# Antibody Fv substitutions against an archaeal MoaD/ThiS family protein

Target, a MoaD/ThiS family protein from Archaea: MKVKVHYYGLFRDLIGRESEEVVLRDGATAGHIIEEVLSLHPELEGYKESIFISVNHESATTEKVIKESDHISIFPPVGGG

Starting Fv, with heavy (VH) and light (VL) chains each numbered sequentially: VH: EVQLVESGGGLIQPGGSLRLSCAASGLTVSDNLMSWVRQAPGKGLEWVSVITRYGSTHYADSVKGRFTISRDNSKNTLYLQMNSLRAEDTAVYYCARRRRSLYSWGQGTLVTVSS VL: DIQMTQSPSSLSASVGDRVTITCQASQDVYKVLNWYQQKPGKAPKLLIYDASTLQTGVPSRFSGSGSGTDFTFTISSLQPEDIATYYCQQGGGLSITFGQGTRLEIK

Folding the sequences together gives this model.
């Protein structure tokens, strides 16, 4: 399946795009999206333990199963003041 | 084996222009974040500019509006166009492949800006 | 911009000594902190990336630790070939920043 992944903040800046399609097996989880994004963009590796992912505008665990219709967002930690 | 070779440095008067080149082998310039880093004689390292894999460019405040990073994918070469040069731009200029760190470095090319 | 404060600016030690250099970031850089060795007339050489991971081929006497804002670089037993200037560098953004450098000399 193909999912559209949206990048925000520093990740958008480091990657240089706002979004891209990521190819995954059917039944893939949010964790598999993170793995594929890191494979495509090794510049994010130092952030791998700090990556946030949302599915349909809600926080998701890495176990969340993904559908092609889902809105996927990947972003860095937002700083607390 | 990755090799990055800078060229185009030299002596130039204030207000002048130079274009630096960084010829790459063993890596594809367009597949990497590529940076310029400079070092004034006897001083520390200063980041200058980066071009991302998809072509977005970013600059240190000290060079913004005067320097332009670019690449020619058919020649596998990174460029730094330096305009309106000032004495404080005098430095050895390195190109480097950036991932999570500045991983592969060239040998540097010296730019001297002096009357 | 994230400022990197490196200490000390210079250091003199004997062969076999344990050497410690610190870096402090003005804001959280997570683990995205790298250490470089630069010998006179040469390009910097990456020693440690992501705070604590040794680059391939770097001797095990070099180590790094820390996360967030406070980072430490250690040479467990100083060797004569370790004479160099050492730099920390945050790489968490497009605008990367180096520490001021630490010049290391052998007594």

All structures and binding effects described here, however plausible, were computed rather than measured.

## Variant 1

When heavy Y to R at position 54, light Y to F at position 30 and light V to F at position 32 were introduced, the predicted complex was weaker. In the parent, here the starting design, heavy Y54 lay against target I15 and R17, light Y30 against target Y47 and P77, and light V32 against target G46 and Y47. The variant could not be placed reliably, so its contacts offered no explanation.

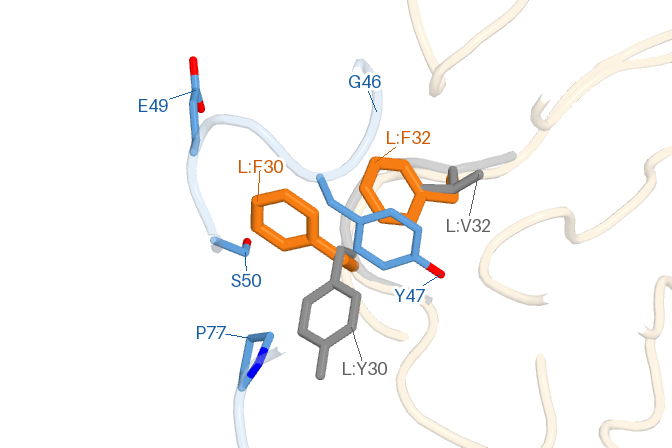
Light Y to F at position 30 and V to F at position 32, overlaid on the parent's pose, with old side chains gray, new ones orange and target G46, Y47, S50 and P77 blue. The close-ups each come from a single predicted structure, whose polar contacts are dashed; the text counts only contacts that most of the models share.

## Variant 2

Heavy L to I at position 33, R to Q at position 53 and R to I at position 100 gave a predicted regression from the parent. Heavy L33 and R100 had rested on target E43 and E45, respectively, while heavy R53 hydrogen-bonded to target H41 and the L40 backbone. No dependable pose emerged. Removing two arginines near an acidic stretch may have contributed.

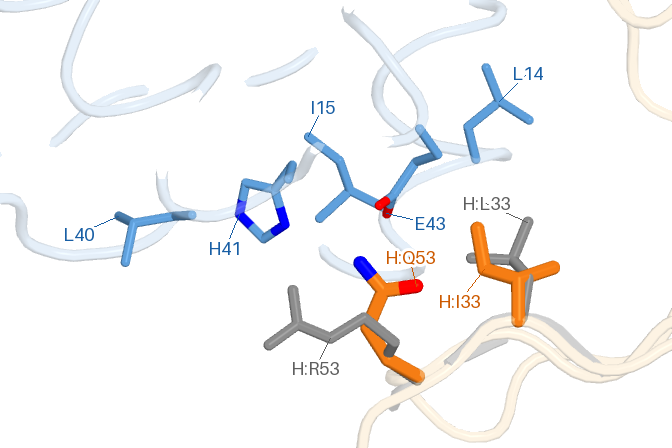
Heavy R to Q at position 53 and L to I at position 33, overlaid on the parent's pose near target L40, H41 and E43.

## Variant 3

Once heavy R to H at position 53, heavy S to G at position 56 and light Y to Q at position 30 were made, the binder was predicted to grip more loosely. Heavy S56 had only grazed target G16. With the pose uncertain, the shorter reach of heavy H53 and the loss of the light Y30 ring were both possible causes.

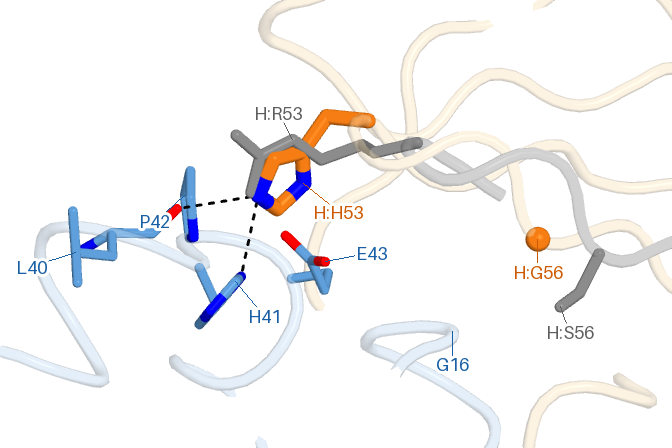
Heavy R to H at position 53 and S to G at position 56, with target G16, L40 and H41.

## Variant 4

Introducing heavy Y to R at position 54, heavy R to Y at position 98 and light G to T at position 93 gave much tighter predicted binding. Heavy R54 left the tyrosine's site at target I15 and R17, lay against target R12 and G16, and formed a salt bridge with target D13, despite the nearby positive charge of R12. Heavy Y98 and light T93 made no persistent contact, where their predecessors had made only marginal ones.

Heavy R53 exchanged its earlier hydrogen bonds for one to the target I15 backbone, heavy T52 met target D13, and heavy R100 left target E45. The salt bridge plausibly helped, but heavy R54 had also appeared in variant 1, and no substitution could be credited alone. This variant became the parent.

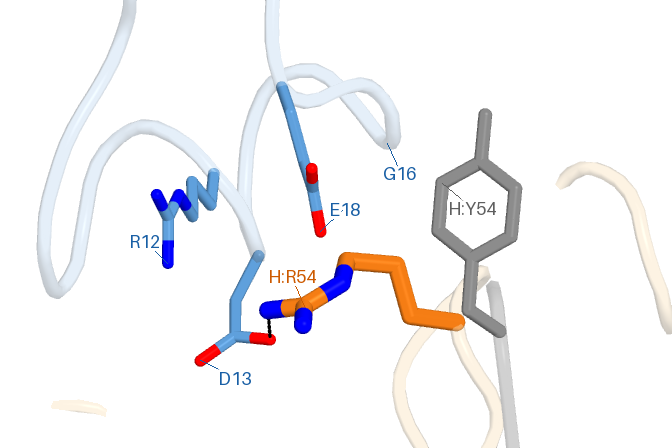
Heavy Y to R at position 54, with the old binder overlaid on the new pose near target R12, D13 and G16.

## Variant 5

Introduced alone, heavy R to Q at position 100 was a setback for predicted binding. Both residues hydrogen-bonded to the target P42 backbone and lay against P42 and E43, so the contacts did not explain the difference. Losing a positive charge near target E43 may have mattered in this pose.

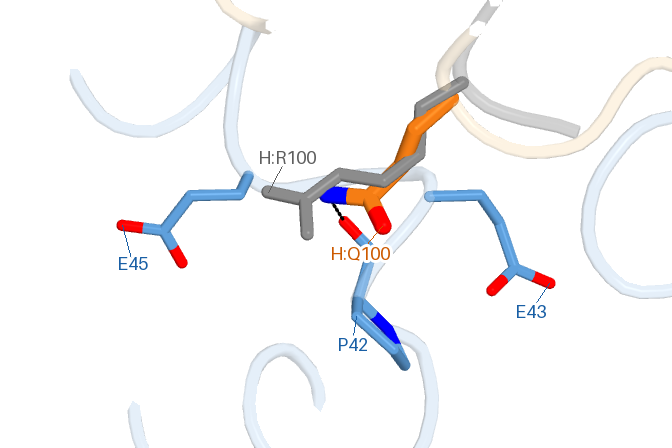
Heavy R to Q at position 100, with target P42, E43 and E45.

## Variant 6

When heavy R to Q at position 53, light D to N at position 28 and light L to V at position 94 were introduced, the predicted complex was much weaker. Heavy R53 had engaged target I15 and G16, light L94 had covered target L10 and D13, and light D28 had no stable contact. The variant's placement was unresolved, although shortening two contacting side chains was a plausible cost.

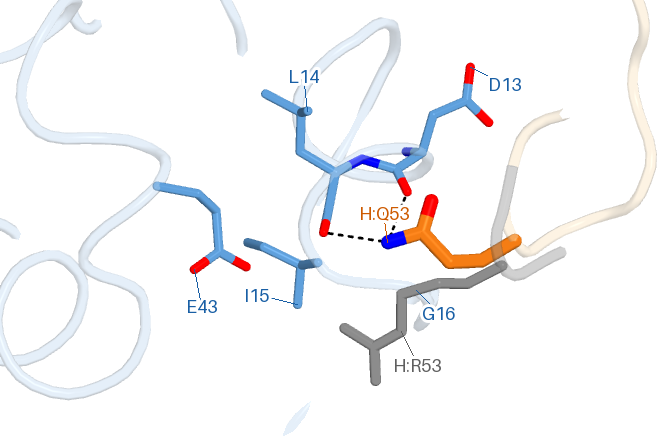
Heavy R to Q at position 53, with target I15 and G16.

## Variant 7

Heavy R to Q at position 100, light Y to F at position 30 and light V to F at position 32 gave a predicted improvement on the parent. The pose shifted. Where light V32 had met target G46 and Y47, F32 spanned target L10, Y47, S50 and P77, a largely nonpolar patch suited to an aromatic ring. Light F30 kept target P77 but gave up Y47 and S50. Heavy Q100 moved from target P42 and E43 to G46 and Y47, hydrogen-bonding to the G46 backbone.

Heavy L33 gained target E43, heavy R53 moved from target I15 and G16 to P42 and E43, and heavy T52 lost its packing with target D13. All three substitutions had appeared in variants predicted to be weaker (1 and 5), so their value seemed to depend on the surrounding sequence. This variant became the parent.

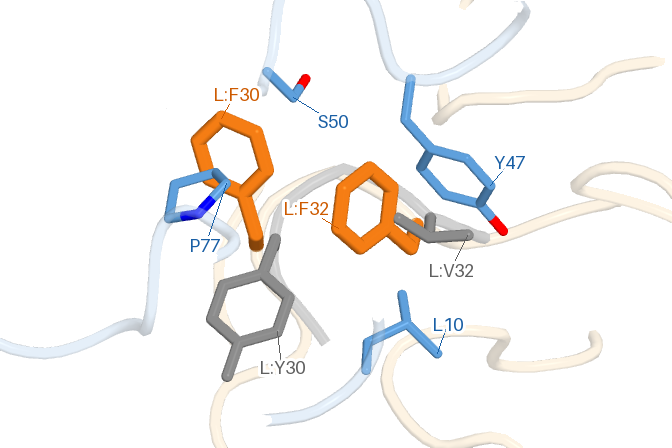
Light V to F at position 32 and Y to F at position 30, with the old binder overlaid on the new pose near target L10, Y47, S50 and P77.

## Variant 8

Once light G to D at position 92 was made, the binder was predicted to grip far more loosely. The glycine had just brushed target L10, and the variant had no reliable pose. Any side chain here might crowd the interface or disturb a loop conformation that needs glycine, and a carboxylate would be a poor neighbor for leucine.

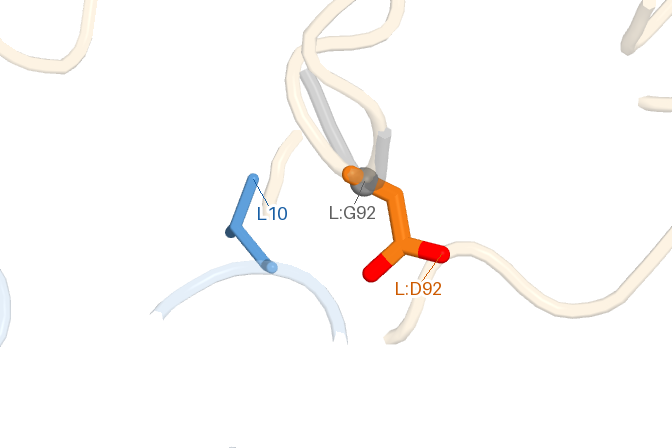
Light G to D at position 92, overlaid on the parent's pose beside target L10.

## Variant 9

Introducing heavy R to N at position 53, heavy R to Y at position 99 and light G to L at position 91 gave much looser predicted binding. Heavy R53 had formed a salt bridge with target E43, which a neutral asparagine cannot do. Heavy R99 had no lasting contact, and light G91 had skimmed target L10 and Y47. No clear pose was found, and the effects could not be separated.

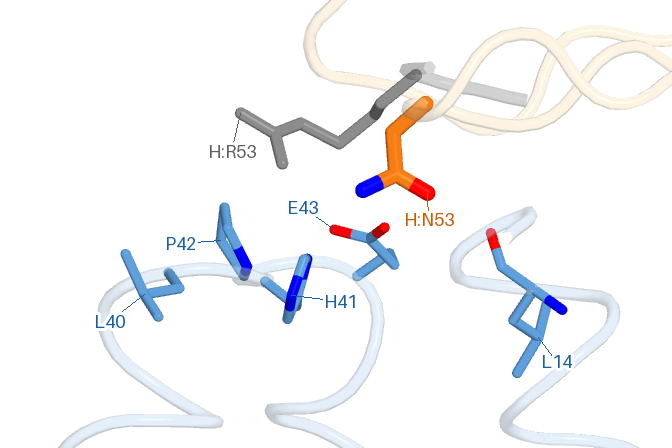
Heavy R to N at position 53, overlaid on the parent's pose near target P42 and E43.

## Variant 10

Introduced together, heavy R to E at position 54, light G to S at position 92 and light L to S at position 94 were a large setback for predicted binding. Heavy R54 now lay against target R17 in the parent, so charge reversal might have seemed helpful, but the variant could not be positioned with confidence. Any benefit may have been outweighed by losing light G92 or the contact between light L94 and target D13.

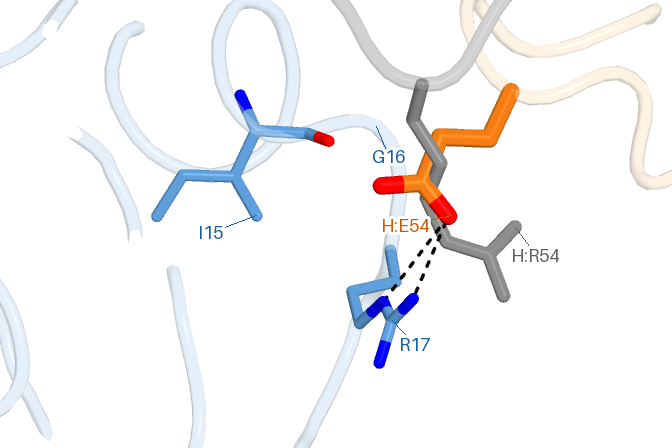
Heavy R to E at position 54, with target I15, G16 and R17.

## Variant 11

When light D to Y at position 28, T to V at position 93 and L to W at position 94 were introduced, the predicted complex was much weaker. Of the original residues, only light L94 had substantial contact, with target D13, while light T93 grazed target L10. The new arrangement was uncertain. Tryptophan may have fitted poorly against this target helix.

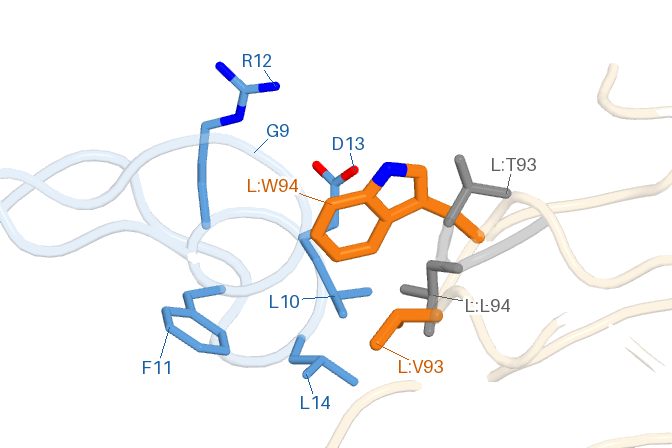
Light L to W at position 94 and T to V at position 93, overlaid on the parent's pose near target L10, D13 and L14.

## Variant 12

Light F to Y at position 30, G to I at position 92 and T to G at position 93 gave a large predicted regression. Light F30 had rested on target P77, and the other two residues had lightly touched target L10. No credible pose resulted. The loss of light G92 echoed variant 8, although the two reversions could also have contributed.

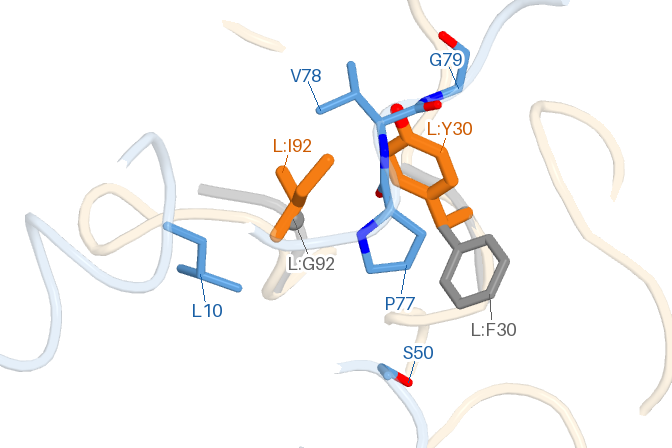
Light F to Y at position 30 and G to I at position 92, overlaid on the parent's pose near target L10, P77 and V78.

## Variant 13

Once heavy H to Q at position 58 was made, the binder was predicted to grip more tightly. Histidine and glutamine both made only glancing contact with target D13, so the contacts did not account for the gain. This variant became the parent.

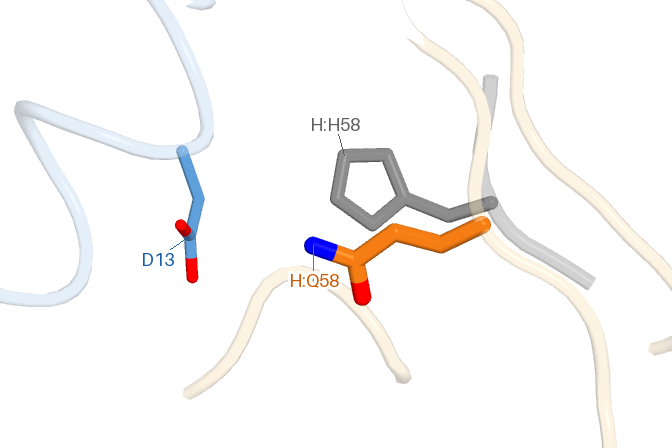
Heavy H to Q at position 58, with target D13.

## Variant 14

Introducing heavy R to Y at position 54, light F to Y at position 30 and light T to G at position 93 gave much looser predicted binding. These reversions replaced residues lying against target R17 and P77 and near L10, respectively, and left no trustworthy pose. The starting residues may no longer have suited the shifted interface.

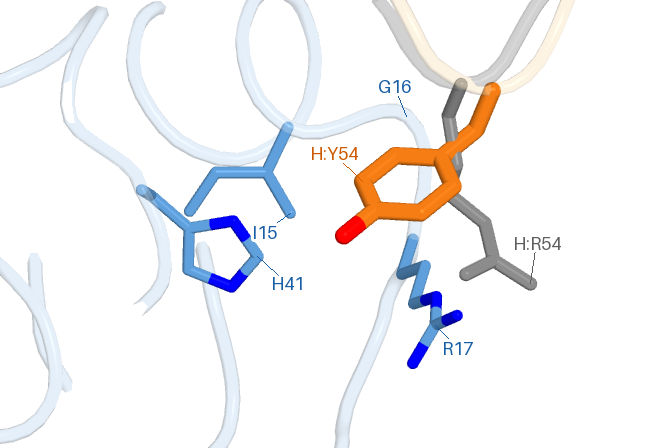
Heavy R to Y at position 54, with target I15, G16 and R17.

## Variant 15

Introduced together, heavy S to D at position 56, light F to M at position 32 and light G to A at position 92 were a large setback for predicted binding. Light F32 had covered target L10, Y47, S50, P77 and V78, with light G92 at the edge of that patch. Heavy S56 had skirted target D13 and G16. The pose was unresolved, leaving the lost ring, the lost glycine and a new negative charge near target D13 as candidate causes.

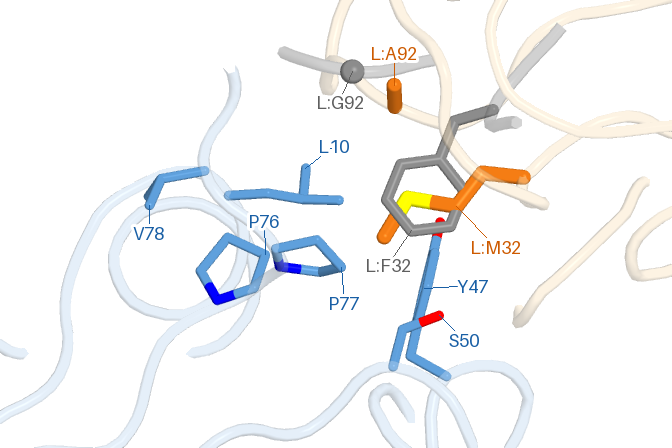
Light F to M at position 32 and G to A at position 92, with target L10, Y47, P77 and V78.

## Variant 16

When heavy Y to F at position 98, light F to Y at position 32 and light G to K at position 91 were introduced, the predicted complex was much weaker. Light Y32 kept target L10, Y47 and V78 and hydrogen-bonded to S50, but lost P77. Light K91, replacing a glycine that grazed target L10, lay against target Y47 and hydrogen-bonded to it through its own backbone. Heavy F98 remained peripheral.

Heavy R53 gained a hydrogen bond to the target L40 backbone, and heavy T52 and light L94 packed against target L14. However, heavy L33 lost target E43, and heavy Q100 lost both its hydrogen bond to target G46 and its contact with Y47. The new interactions apparently did not make up for those displaced.

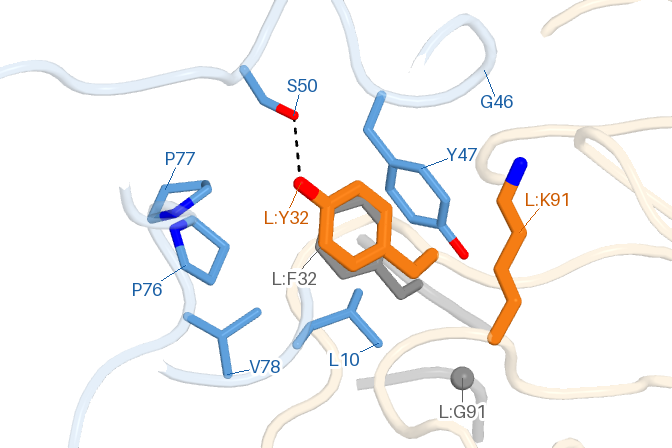
Light F to Y at position 32 and G to K at position 91, with target L10, Y47, S50 and P77.

## Variant 17

Heavy L to Q at position 33, T to Y at position 52 and R to K at position 54 gave a large predicted regression. Heavy L33 had lain against target L14 and E43, heavy T52 had skimmed target D13 through G16, and heavy R54 had met target R17. The variant had no well-defined pose. Because lysine preserved the charge, lost nonpolar contact at heavy 33 or added bulk at heavy 52 may have mattered more.

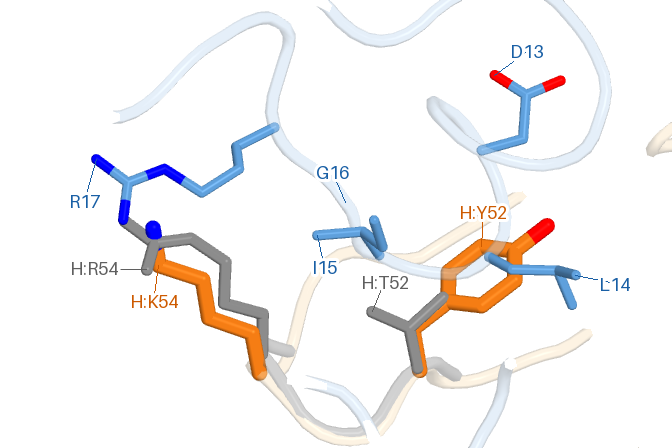
Heavy R to K at position 54 and T to Y at position 52, overlaid on the parent's pose near target D13 through R17.

## Variant 18

Once heavy R to D at position 54, light F to K at position 32 and light G to I at position 91 were made, the binder was predicted to grip far more loosely. No reliable placement was obtained. Replacing light F32 with a charged residue and adding bulk near target L10 may have outweighed any attraction between heavy D54 and target R17.

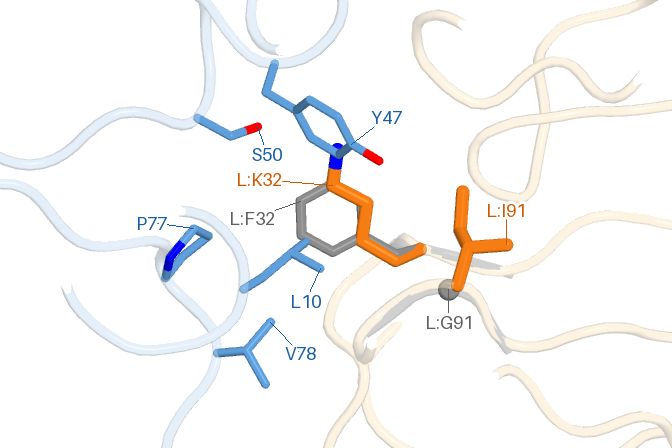
Light F to K at position 32 and G to I at position 91, overlaid on the parent's pose near target L10, Y47 and P77.

## Final design and target preferences

Variant 13 was the best design, and its sequence was: VH: EVQLVESGGGLIQPGGSLRLSCAASGLTVSDNLMSWVRQAPGKGLEWVSVITRRGSTQYADSVKGRFTISRDNSKNTLYLQMNSLRAEDTAVYYCARYRQSLYSWGQGTLVTVSS VL: DIQMTQSPSSLSASVGDRVTITCQASQDVFKFLNWYQQKPGKAPKLLIYDASTLQTGVPSRFSGSGSGTDFTFTISSLQPEDIATYYCQQGGTLSITFGQGTRLEIK

It carried heavy R54, Q58, Y98 and Q100 and light F30, F32 and T93. Its predicted binding was far better than that of the starting design, and its modelled interface was moderately confident.

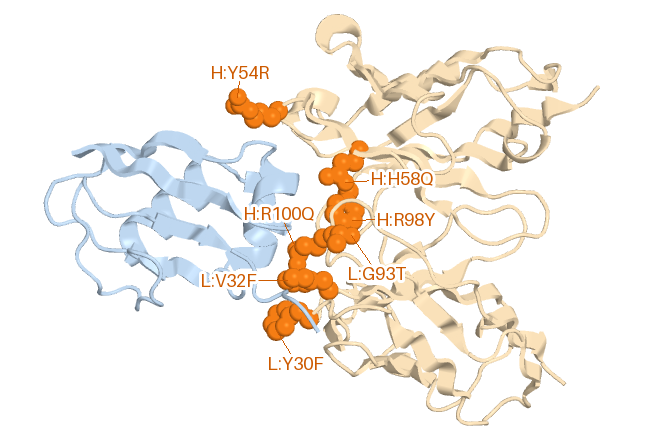
The final complex, with the target pale blue, the binder pale orange and side chains that differ from the start as orange spheres.

The predictions favored phenylalanine at light 32, across target L10, Y47, S50, P77 and V78, with light F30 also on P77. They favored a long, positive side chain at heavy 53 to pair with target E43, and leucines at heavy 33, against target L14 and E43, and light 94, against target D13. Glutamine at heavy 100, hydrogen-bonded to the target G46 backbone, was favored only when it arrived with both phenylalanines. Heavy R54 persisted despite the like charge of target R17, and heavy Q58 helped without an evident contact-based reason.

The predictions disfavored adding side chains at light G91 and G92, shortening heavy R53, and replacing light F32 or L94. Of these, only aspartate at light 92 was tested alone, so the other cautions remained inferences from combined substitutions.